A binder for this site on an SRPBCC domain-containing protein from Bacteroidota had to cover a helical surface of glycines and aromatic rings while accommodating the charged side chains around it.

Target sequence: MKKSDPPISVSIITQAPKAFIWKALTDLDTMKAWYFSNIDQFKAEVGSKSSFLVENEGRQFTHTWEVIEVTQEASITYTWNYPEYPGFAEVSFNITVIDEHTNKVTVSLVVLEDYPQDIPEFKRESCIGGWEYFMGRLNSFLNAQTT

Starting minibinder, 66 residues: EKEEKLKEFLDLFESELEAIERAIERFAKNPNPDEEDLKSLLSFLSWALKQMIKDFERIEAFFFSN

Predicted starting complex, target first:
């Protein structure tokens, strides 16, 4: 993933209310159900930090987050980096009203500093796959709560 | 209650398969893939399949925990 690449963006459409979507994006126990089960801590407050390890294919990825923007029931942005590697990004979740009963949830990842080009997990296509996977799980989680 | 849990699992499983299918389709559409493109796909598939196995283990425990 490179700073020169366009942002990665993945959207889902849901009939879940904004308050429900917001809880899924910001409540630690709920995030552990669809997102990462081992998130150590999370608060939807600017300056809140998270740090948790994911291992894949013999490589370690200590996810390091800091919340930098919060707009209640509308958007949250946090930084995304790993101490094991160079690279730095911002990830935003945005809730957009489509109509009276329908909302769109979009995750956007913007690379601010290039990631290593020789690590498979940091290739753009792998990252897109990962976000599509997570957003599919979020959509399933939201549907289970509304049906 | 068992019918509800099965429906939730099947919906989750279908969404996971769709993400895998999209990743494979993007790789197949690459006209000149290199070794790093293949490693990237395999790395994602390996990770996703491990998560899906965990999901299966949870549903098995629910249905077969008598």
């Amino acid at each position: 993933m490179k700073k020169s690449d366009p942002p990665i963006s993945v959207s889902i459409i849901t009939q879940a209310p904004k308050a429900f979507i917001w809880k899924a994006l910001t409540d630690l126990d709920t995030m552990k159900a669809w997102y990462f089960s081992n998130i150590d801590q999370f608060k939807a407050e600017v300056g809140s930090k998270s740090s948790f390890l994911v291992e894949n294919e013999g490589r370690q990825f200590t996810h390091t987050w800091e919340v930098i923007e919060v707009t209640q029931e509308a958007s949250i942005t946090y930084t995304w980096n790993y101490p094991e590697y160079p690279g730095f990004a911002e990830v935003s979740f945005n809730i957009t009203v489509i109509d009276e009963h329908t909302n769109k949830v979009t995750v956007s990842l913007v690379v601010l500093e290039d990631y290593p080009q020789d690590i498979p997990e940091f290739k753009r296509e792998s990252c897109i796959g990962g976000w599509e996977y997570f957003m599919g799980r979020l959509n399933s989680f939201l549907n289970a709560q509304t049906t | 209650e068992k019918e509800e849990k099965l429906k939730e699992f099947l919906d989750l499983f279908e969404s996971e398969l769709e993400a895998i299918e999209r990743a494979i389709e993007r790789f197949a559409k690459n006209p000149n893939p290199d070794e790093e493109d293949l490693k990237s796909l395999l790395s994602f598939l390996s990770w996703a399949l491990k998560q899906m196995i965990k999901d299966f283990e949870r549903i098995e425990a629910f249905f077969f925990s008598n």

The binder met the site with two helices, centered near target Tyr133. All structures were predicted, and each outcome reflects a model's assessment of the interface rather than a measurement. Residues belong to the binder unless marked as the target's.

## Step 1: Position 43

Ser43Ala was predicted to be beneficial and entered the working design. In helix 2, serine had hydrogen-bonded to target Asn56 and Glu121. Alanine bonded to target Asn56 through the backbone and packed against target Pro120 and Glu121, while Ser46 gained packing on target Glu57. A methyl group apparently suited this spot better than a hydroxyl.

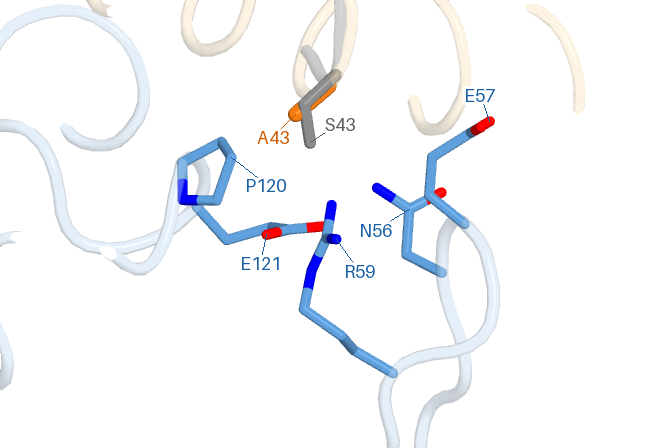
Ser43Ala near target Asn56, Pro120 and Glu121, with the old side chain gray, the new one orange and target residues blue. Here and below, any dashes link polar atoms that lie close in one sampled model; some don't hold up in repeat predictions, and the text doesn't count them.

## Step 2: Positions 11, 16 and 43

Together, Asp11Arg, Glu16Tyr and Ala43Ser scored far below the working design. The model could not place this variant reliably. Asp11 had only grazed target Ser140, but Glu16, also in helix 1, had hydrogen-bonded to target Tyr133 and formed a salt bridge with target Arg137. Losing that charge may have compounded the reversal of step 1.

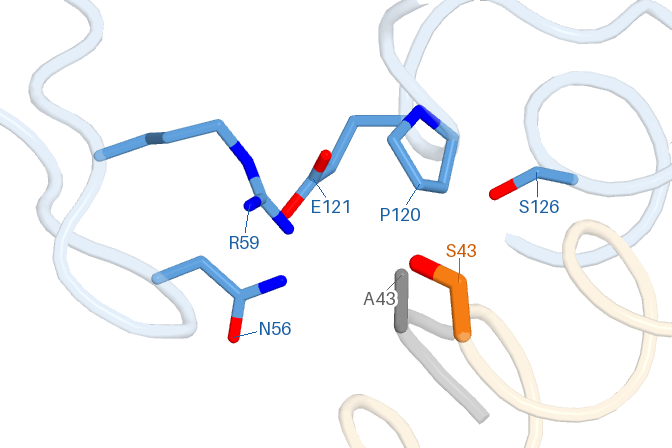
Ala43Ser beside target Asn56, Pro120 and Glu121.

## Step 3: Position 40

Ser40Ala ranked lower and was not kept. This helix 2 serine had rested against target Lys123 and hydrogen-bonded to the backbone of target Ser126. The variant adopted a different pose, with Ala40 against target Gln145, suggesting that the hydroxyl helped position the binder in this sequence context.

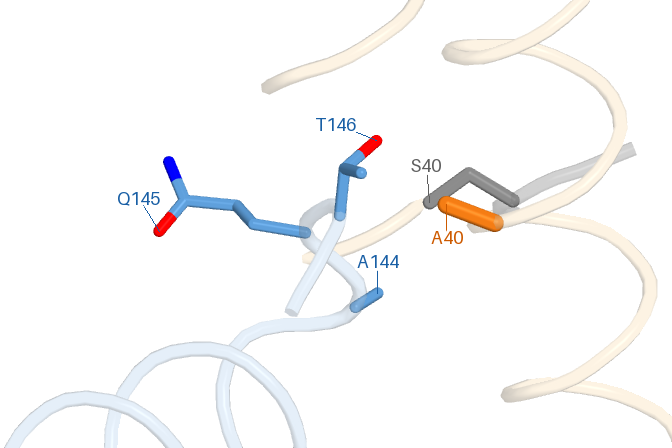
Ser40Ala near target Gln145, with the old binder superimposed on the new pose.

## Step 4: Positions 26 and 39

With Arg26Leu and Lys39Arg, the design was much less likely to bind, by the model, and lacked a dependable pose. Arg26 in helix 1 had packed against target Ile128 and paired with target Glu132, while Lys39 in helix 2 had touched target Pro120. Leucine cannot form a salt bridge, a plausible cost, though the edits were not separated.

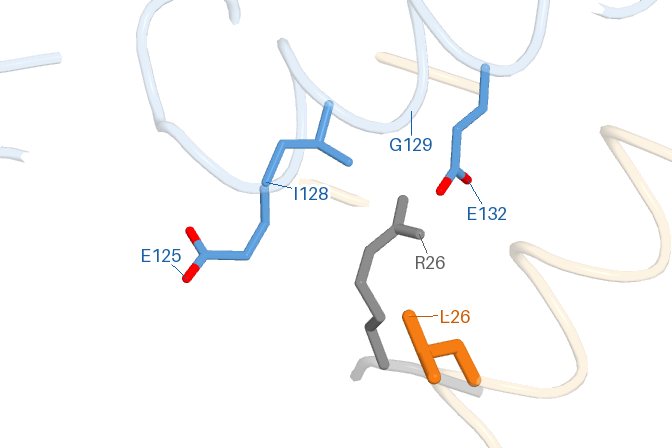
Arg26Leu beside target Ile128 and Glu132.

## Step 5: Positions 19 and 47

The pair Ala19Asp and Trp47His was computed to be strongly unfavorable. Ala19 in helix 1 had lain against target Glu132 and Tyr133, and Trp47 in helix 2 against target Tyr133 and Phe134. No reliable complex emerged. Aspartate may have repelled the target's glutamate, and histidine offers less surface for covering aromatic rings.

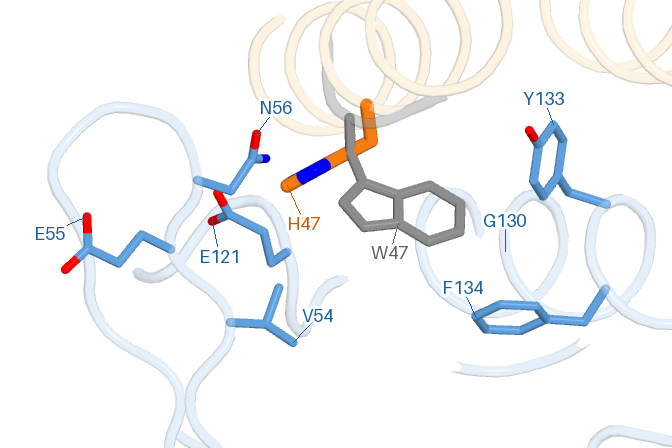
Trp47His overlaid on the earlier pose, near target Asn56, Tyr133 and Phe134.

## Step 6: Positions 26, 44 and 55

A variant carrying Arg26Tyr, Phe44Tyr and Asp55Trp ranked far lower, its placement unresolved. The edits removed the charges that paired Arg26 with target Glu132 and Asp55 with target Arg137. Phe44 in helix 2 had covered target Ser126, Gly129, Gly130 and Tyr133. Glycines let a ring approach the backbone closely, so an added hydroxyl may also have fitted poorly.

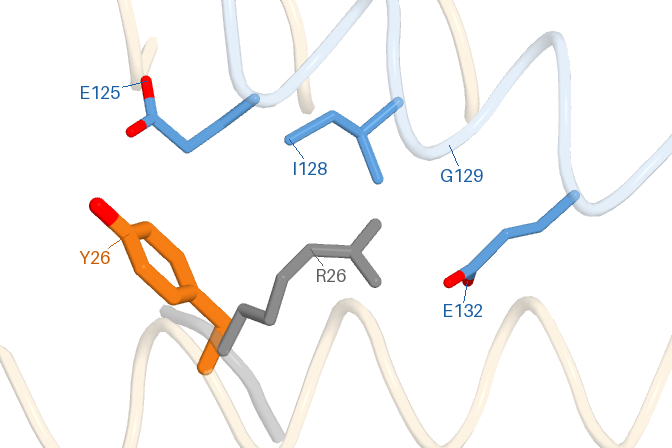
Arg26Tyr overlaid on the earlier pose, near target Ile128 and Glu132.

## Step 7: Positions 16, 40 and 52

Combining Glu16Ile, Ser40Ile and Met52Ile was predicted to be highly deleterious. Met52 had scarcely reached target Tyr133. Isoleucine could reproduce neither the polar bonds of Glu16 to target Tyr133 and Arg137 nor that of Ser40 to target Ser126, which might explain why no convincing pose was found.

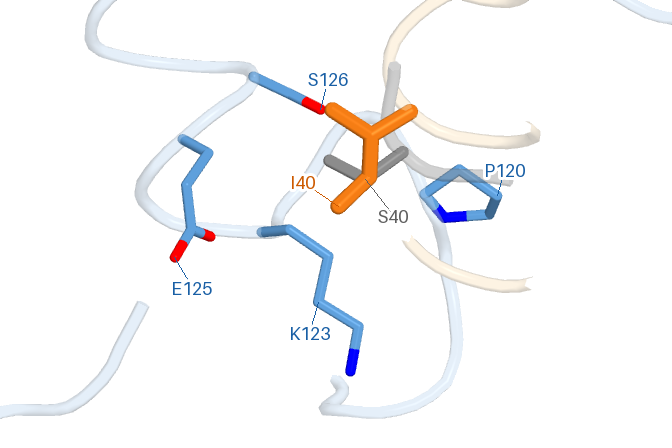
Ser40Ile beside target Lys123 and Ser126.

## Step 8: Position 48

Ala48His alone scored far below the working design. The alanine, in helix 2, had packed directly against target Tyr133. The new geometry was uncertain, but an imidazole ring was probably too large for the space a methyl group had occupied.

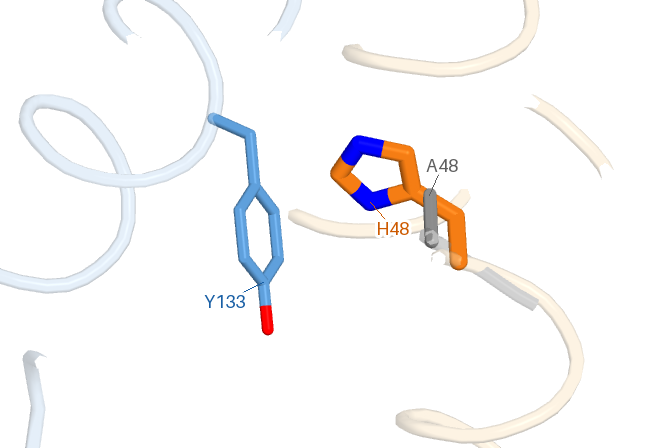
Ala48His beside target Tyr133.

## Step 9: Position 46

By the model, Ser46Phe made binding much less likely. The helix 2 serine had touched and hydrogen-bonded to Glu57 in a target loop. The variant could not be positioned with confidence, perhaps because phenylalanine brought nonpolar bulk, and no hydrogen-bond donor, toward a carboxylate.

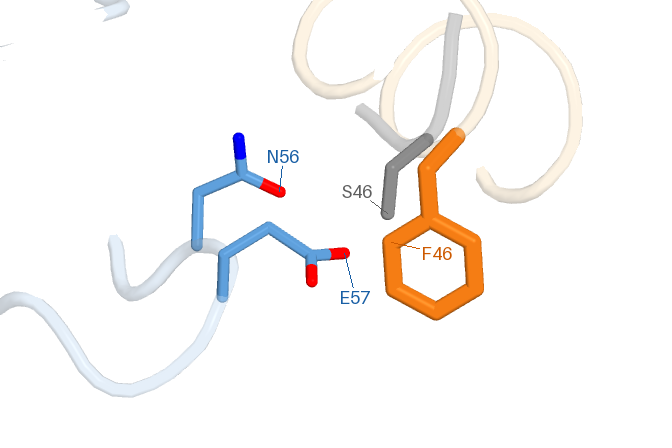
Ser46Phe overlaid on the earlier pose, near target Asn56 and Glu57.

## Step 10: Positions 16 and 48

Glu16Phe with Ala48Arg was computed to be very unfavorable, leaving no trustworthy pose. Both original residues had contacted target Tyr133. Larger replacements could have crowded that ring from both helices, and phenylalanine also gave up the salt bridge to target Arg137.

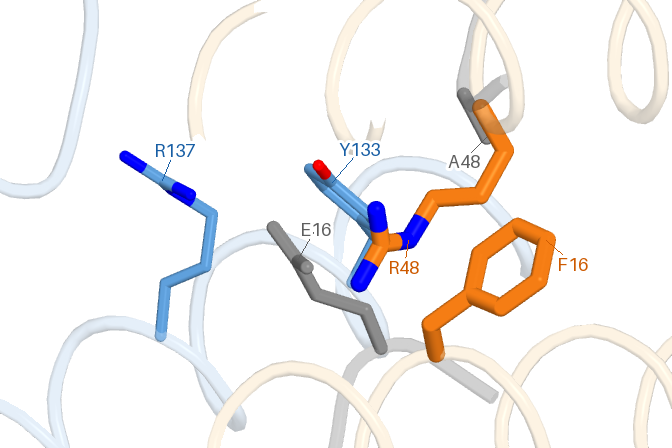
Glu16Phe and Ala48Arg overlaid on the earlier pose, near target Tyr133 and Arg137.

## Step 11: Positions 16, 36 and 51

Glu16Arg, Glu36Gln and Gln51Val jointly ranked much lower. In helix 2, Glu36 had only brushed target Lys123, whereas Gln51 had packed against target Tyr133. The variant's contacts could not be assigned, but reversing the charge facing target Arg137 plausibly turned attraction into repulsion, and valine has less reach than glutamine.

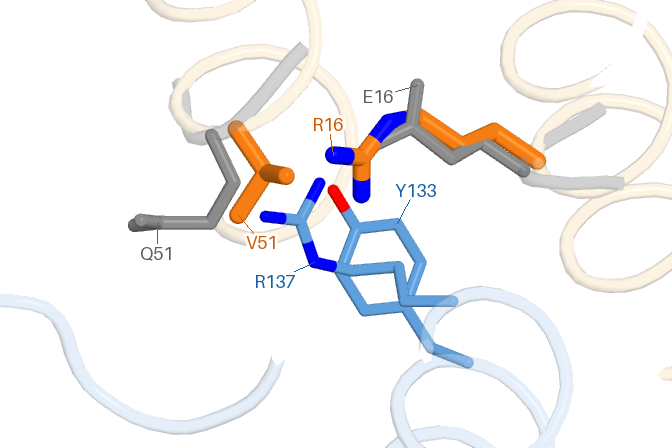
Glu16Arg and Gln51Val overlaid on the earlier pose, near target Tyr133 and Arg137.

## Step 12: Positions 37, 46 and 51

The set Asp37Phe, Ser46Thr and Gln51His was predicted to be severely deleterious, with no settled binding mode. Asp37 had lacked a stable contact. Threonine retained a hydroxyl but added a branch near target Glu57, and histidine brought a rigid ring toward target Tyr133. The earlier contacts did not single out a cause.

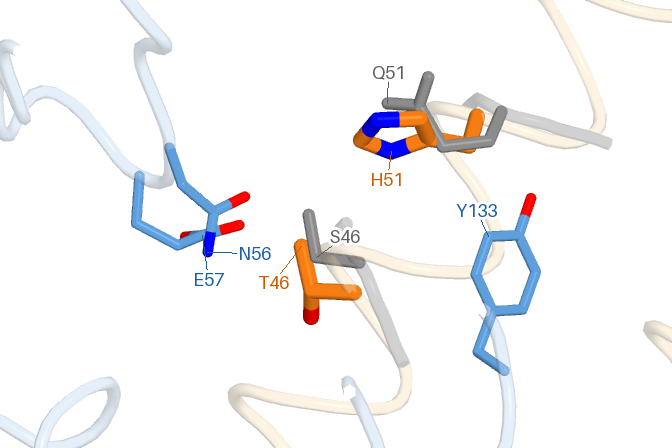
Ser46Thr and Gln51His near target Asn56, Glu57 and Tyr133.

## Step 13: Position 26

Arg26Met scored far below the working design and left the pose in doubt. Methionine could in principle pack against target Ile128 as arginine had, but could not pair with target Glu132. This single edit suggested that the charged group mattered, consistent with steps 4 and 6.

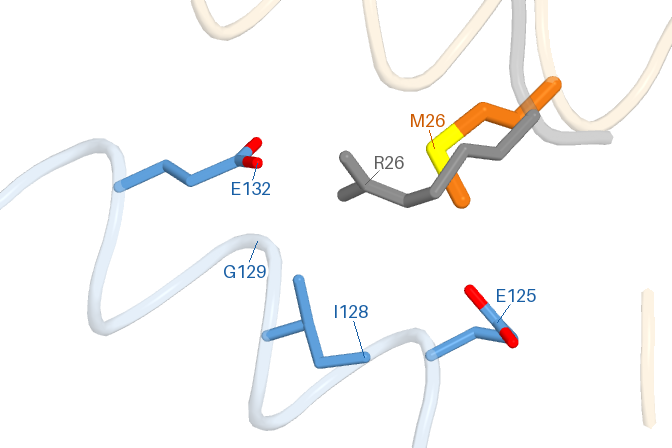
Arg26Met beside target Glu125, Ile128 and Glu132.

## Step 14: Positions 37, 40 and 64

A variant carrying Asp37Ser, Ser40Ala and Phe64Lys ranked higher and became the working design. Ser37 gained a hydrogen bond to target Glu125, Ala40 packed against target Lys123 and Glu125, and position 64 made no lasting contact before or after. Since Ser40Ala alone had been unfavorable, context evidently mattered. Replacing an acid near target Glu125 with a hydrogen-bond donor may have offset the hydroxyl lost at position 40.

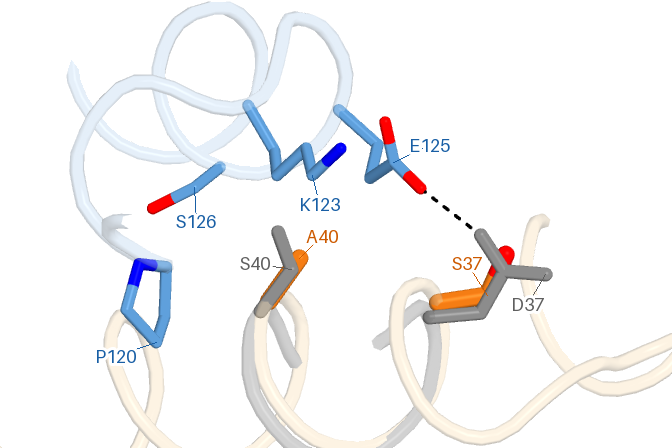
Ser40Ala and Asp37Ser near target Lys123, Glu125 and Ser126.

## Step 15: Positions 36, 40 and 43

Glu36Leu, Ala40Tyr and Ala43Ser together left the design far less likely to bind, by the model. Leucine removed a salt bridge that Glu36 had by then formed with target Lys123, tyrosine added bulk where alanine had met target Lys123 and Glu125, and serine undid step 1. Any of these could have contributed to the loss of a well-defined pose.

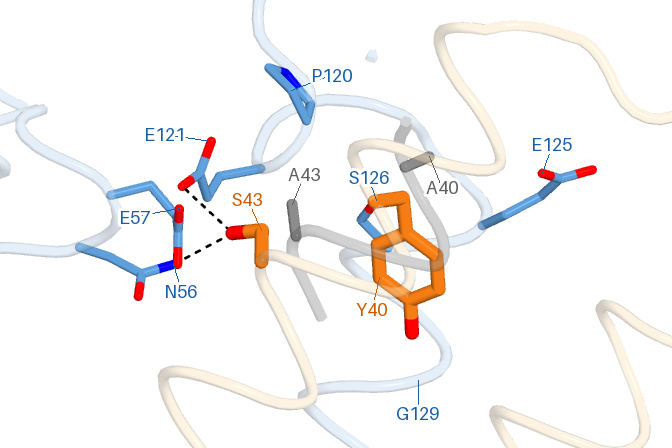
Ala40Tyr and Ala43Ser near target Asn56, Pro120, Glu121 and Glu125.

## Step 16: Positions 22 and 33

Arg22Lys with Pro33Ala was computed to be favorable, and both were carried forward. In helix 1, Lys22 packed against target Glu132, which arginine had hardly reached. Position 33, in the binder's loop, remained without steady contact, while Met52 gained packing against target Tyr133. Either edit may have subtly adjusted how the helices sat.

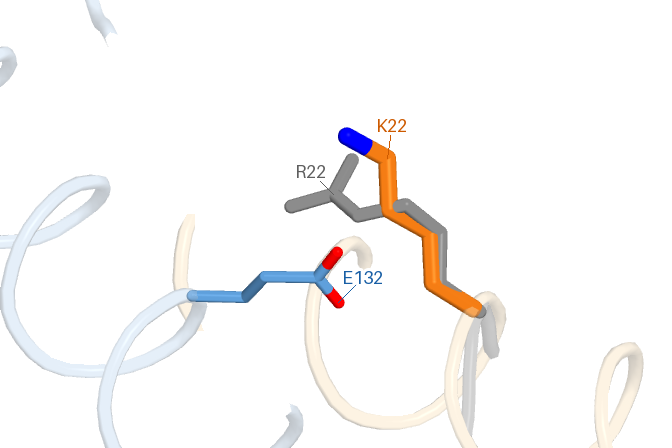
Arg22Lys beside target Glu132.

## Step 17: Positions 36, 49 and 62

The combination of Glu36Asp, Leu49Phe and Phe62Trp was predicted to be roughly neutral and was not retained. Asp36 packed against target Lys123, previously only grazed, and Glu16 gained packing on target Arg137, without evident net benefit. Positions 49 and 62 in helix 2 stayed off the interface, which probably explains their tolerance of larger side chains.

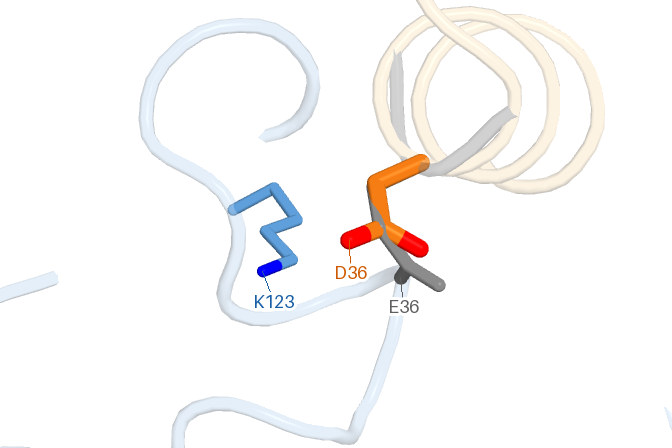
Glu36Asp beside target Lys123.

## The resulting design and the target's preferences

The best design came from step 16 and ranked far higher than the start. It carried Arg22Lys, Pro33Ala, Asp37Ser, Ser40Ala, Ser43Ala and Phe64Lys.

Final sequence: EKEEKLKEFLDLFESELEAIEKAIERFAKNPNADEESLKALLAFLSWALKQMIKDFERIEAFFKSN

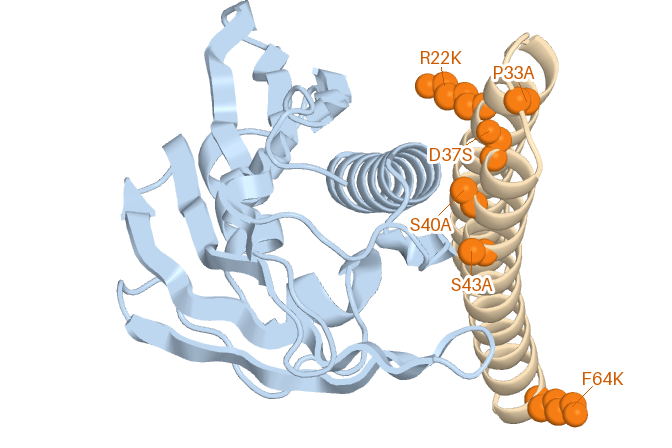
The final complex, with the target pale blue, the binder pale orange and side chains that differ from the start as orange spheres.

The predictions favored a close fit around target Tyr133, with Phe44 covering the nearby target glycines, Trp47 reaching target Phe134, and Gln51 and Met52 adding packing. Small residues completed the fit: alanine at 19, 43 and 48, and at 40 when accompanied by the other edits of step 14. Around this center, the favored designs paired Glu16 and Asp55 with target Arg137, set Arg26 and Lys22 against target Glu132, and offered the Ser46 hydroxyl to target Glu57.

Single edits supported the choices at 26, 43, 46 and 48 most directly; the rest were inferred from contacts and combined edits. The predictions argued against bulk at 40, 46 or 48, and against giving up the positive charge at 26 or the negative charge at 16.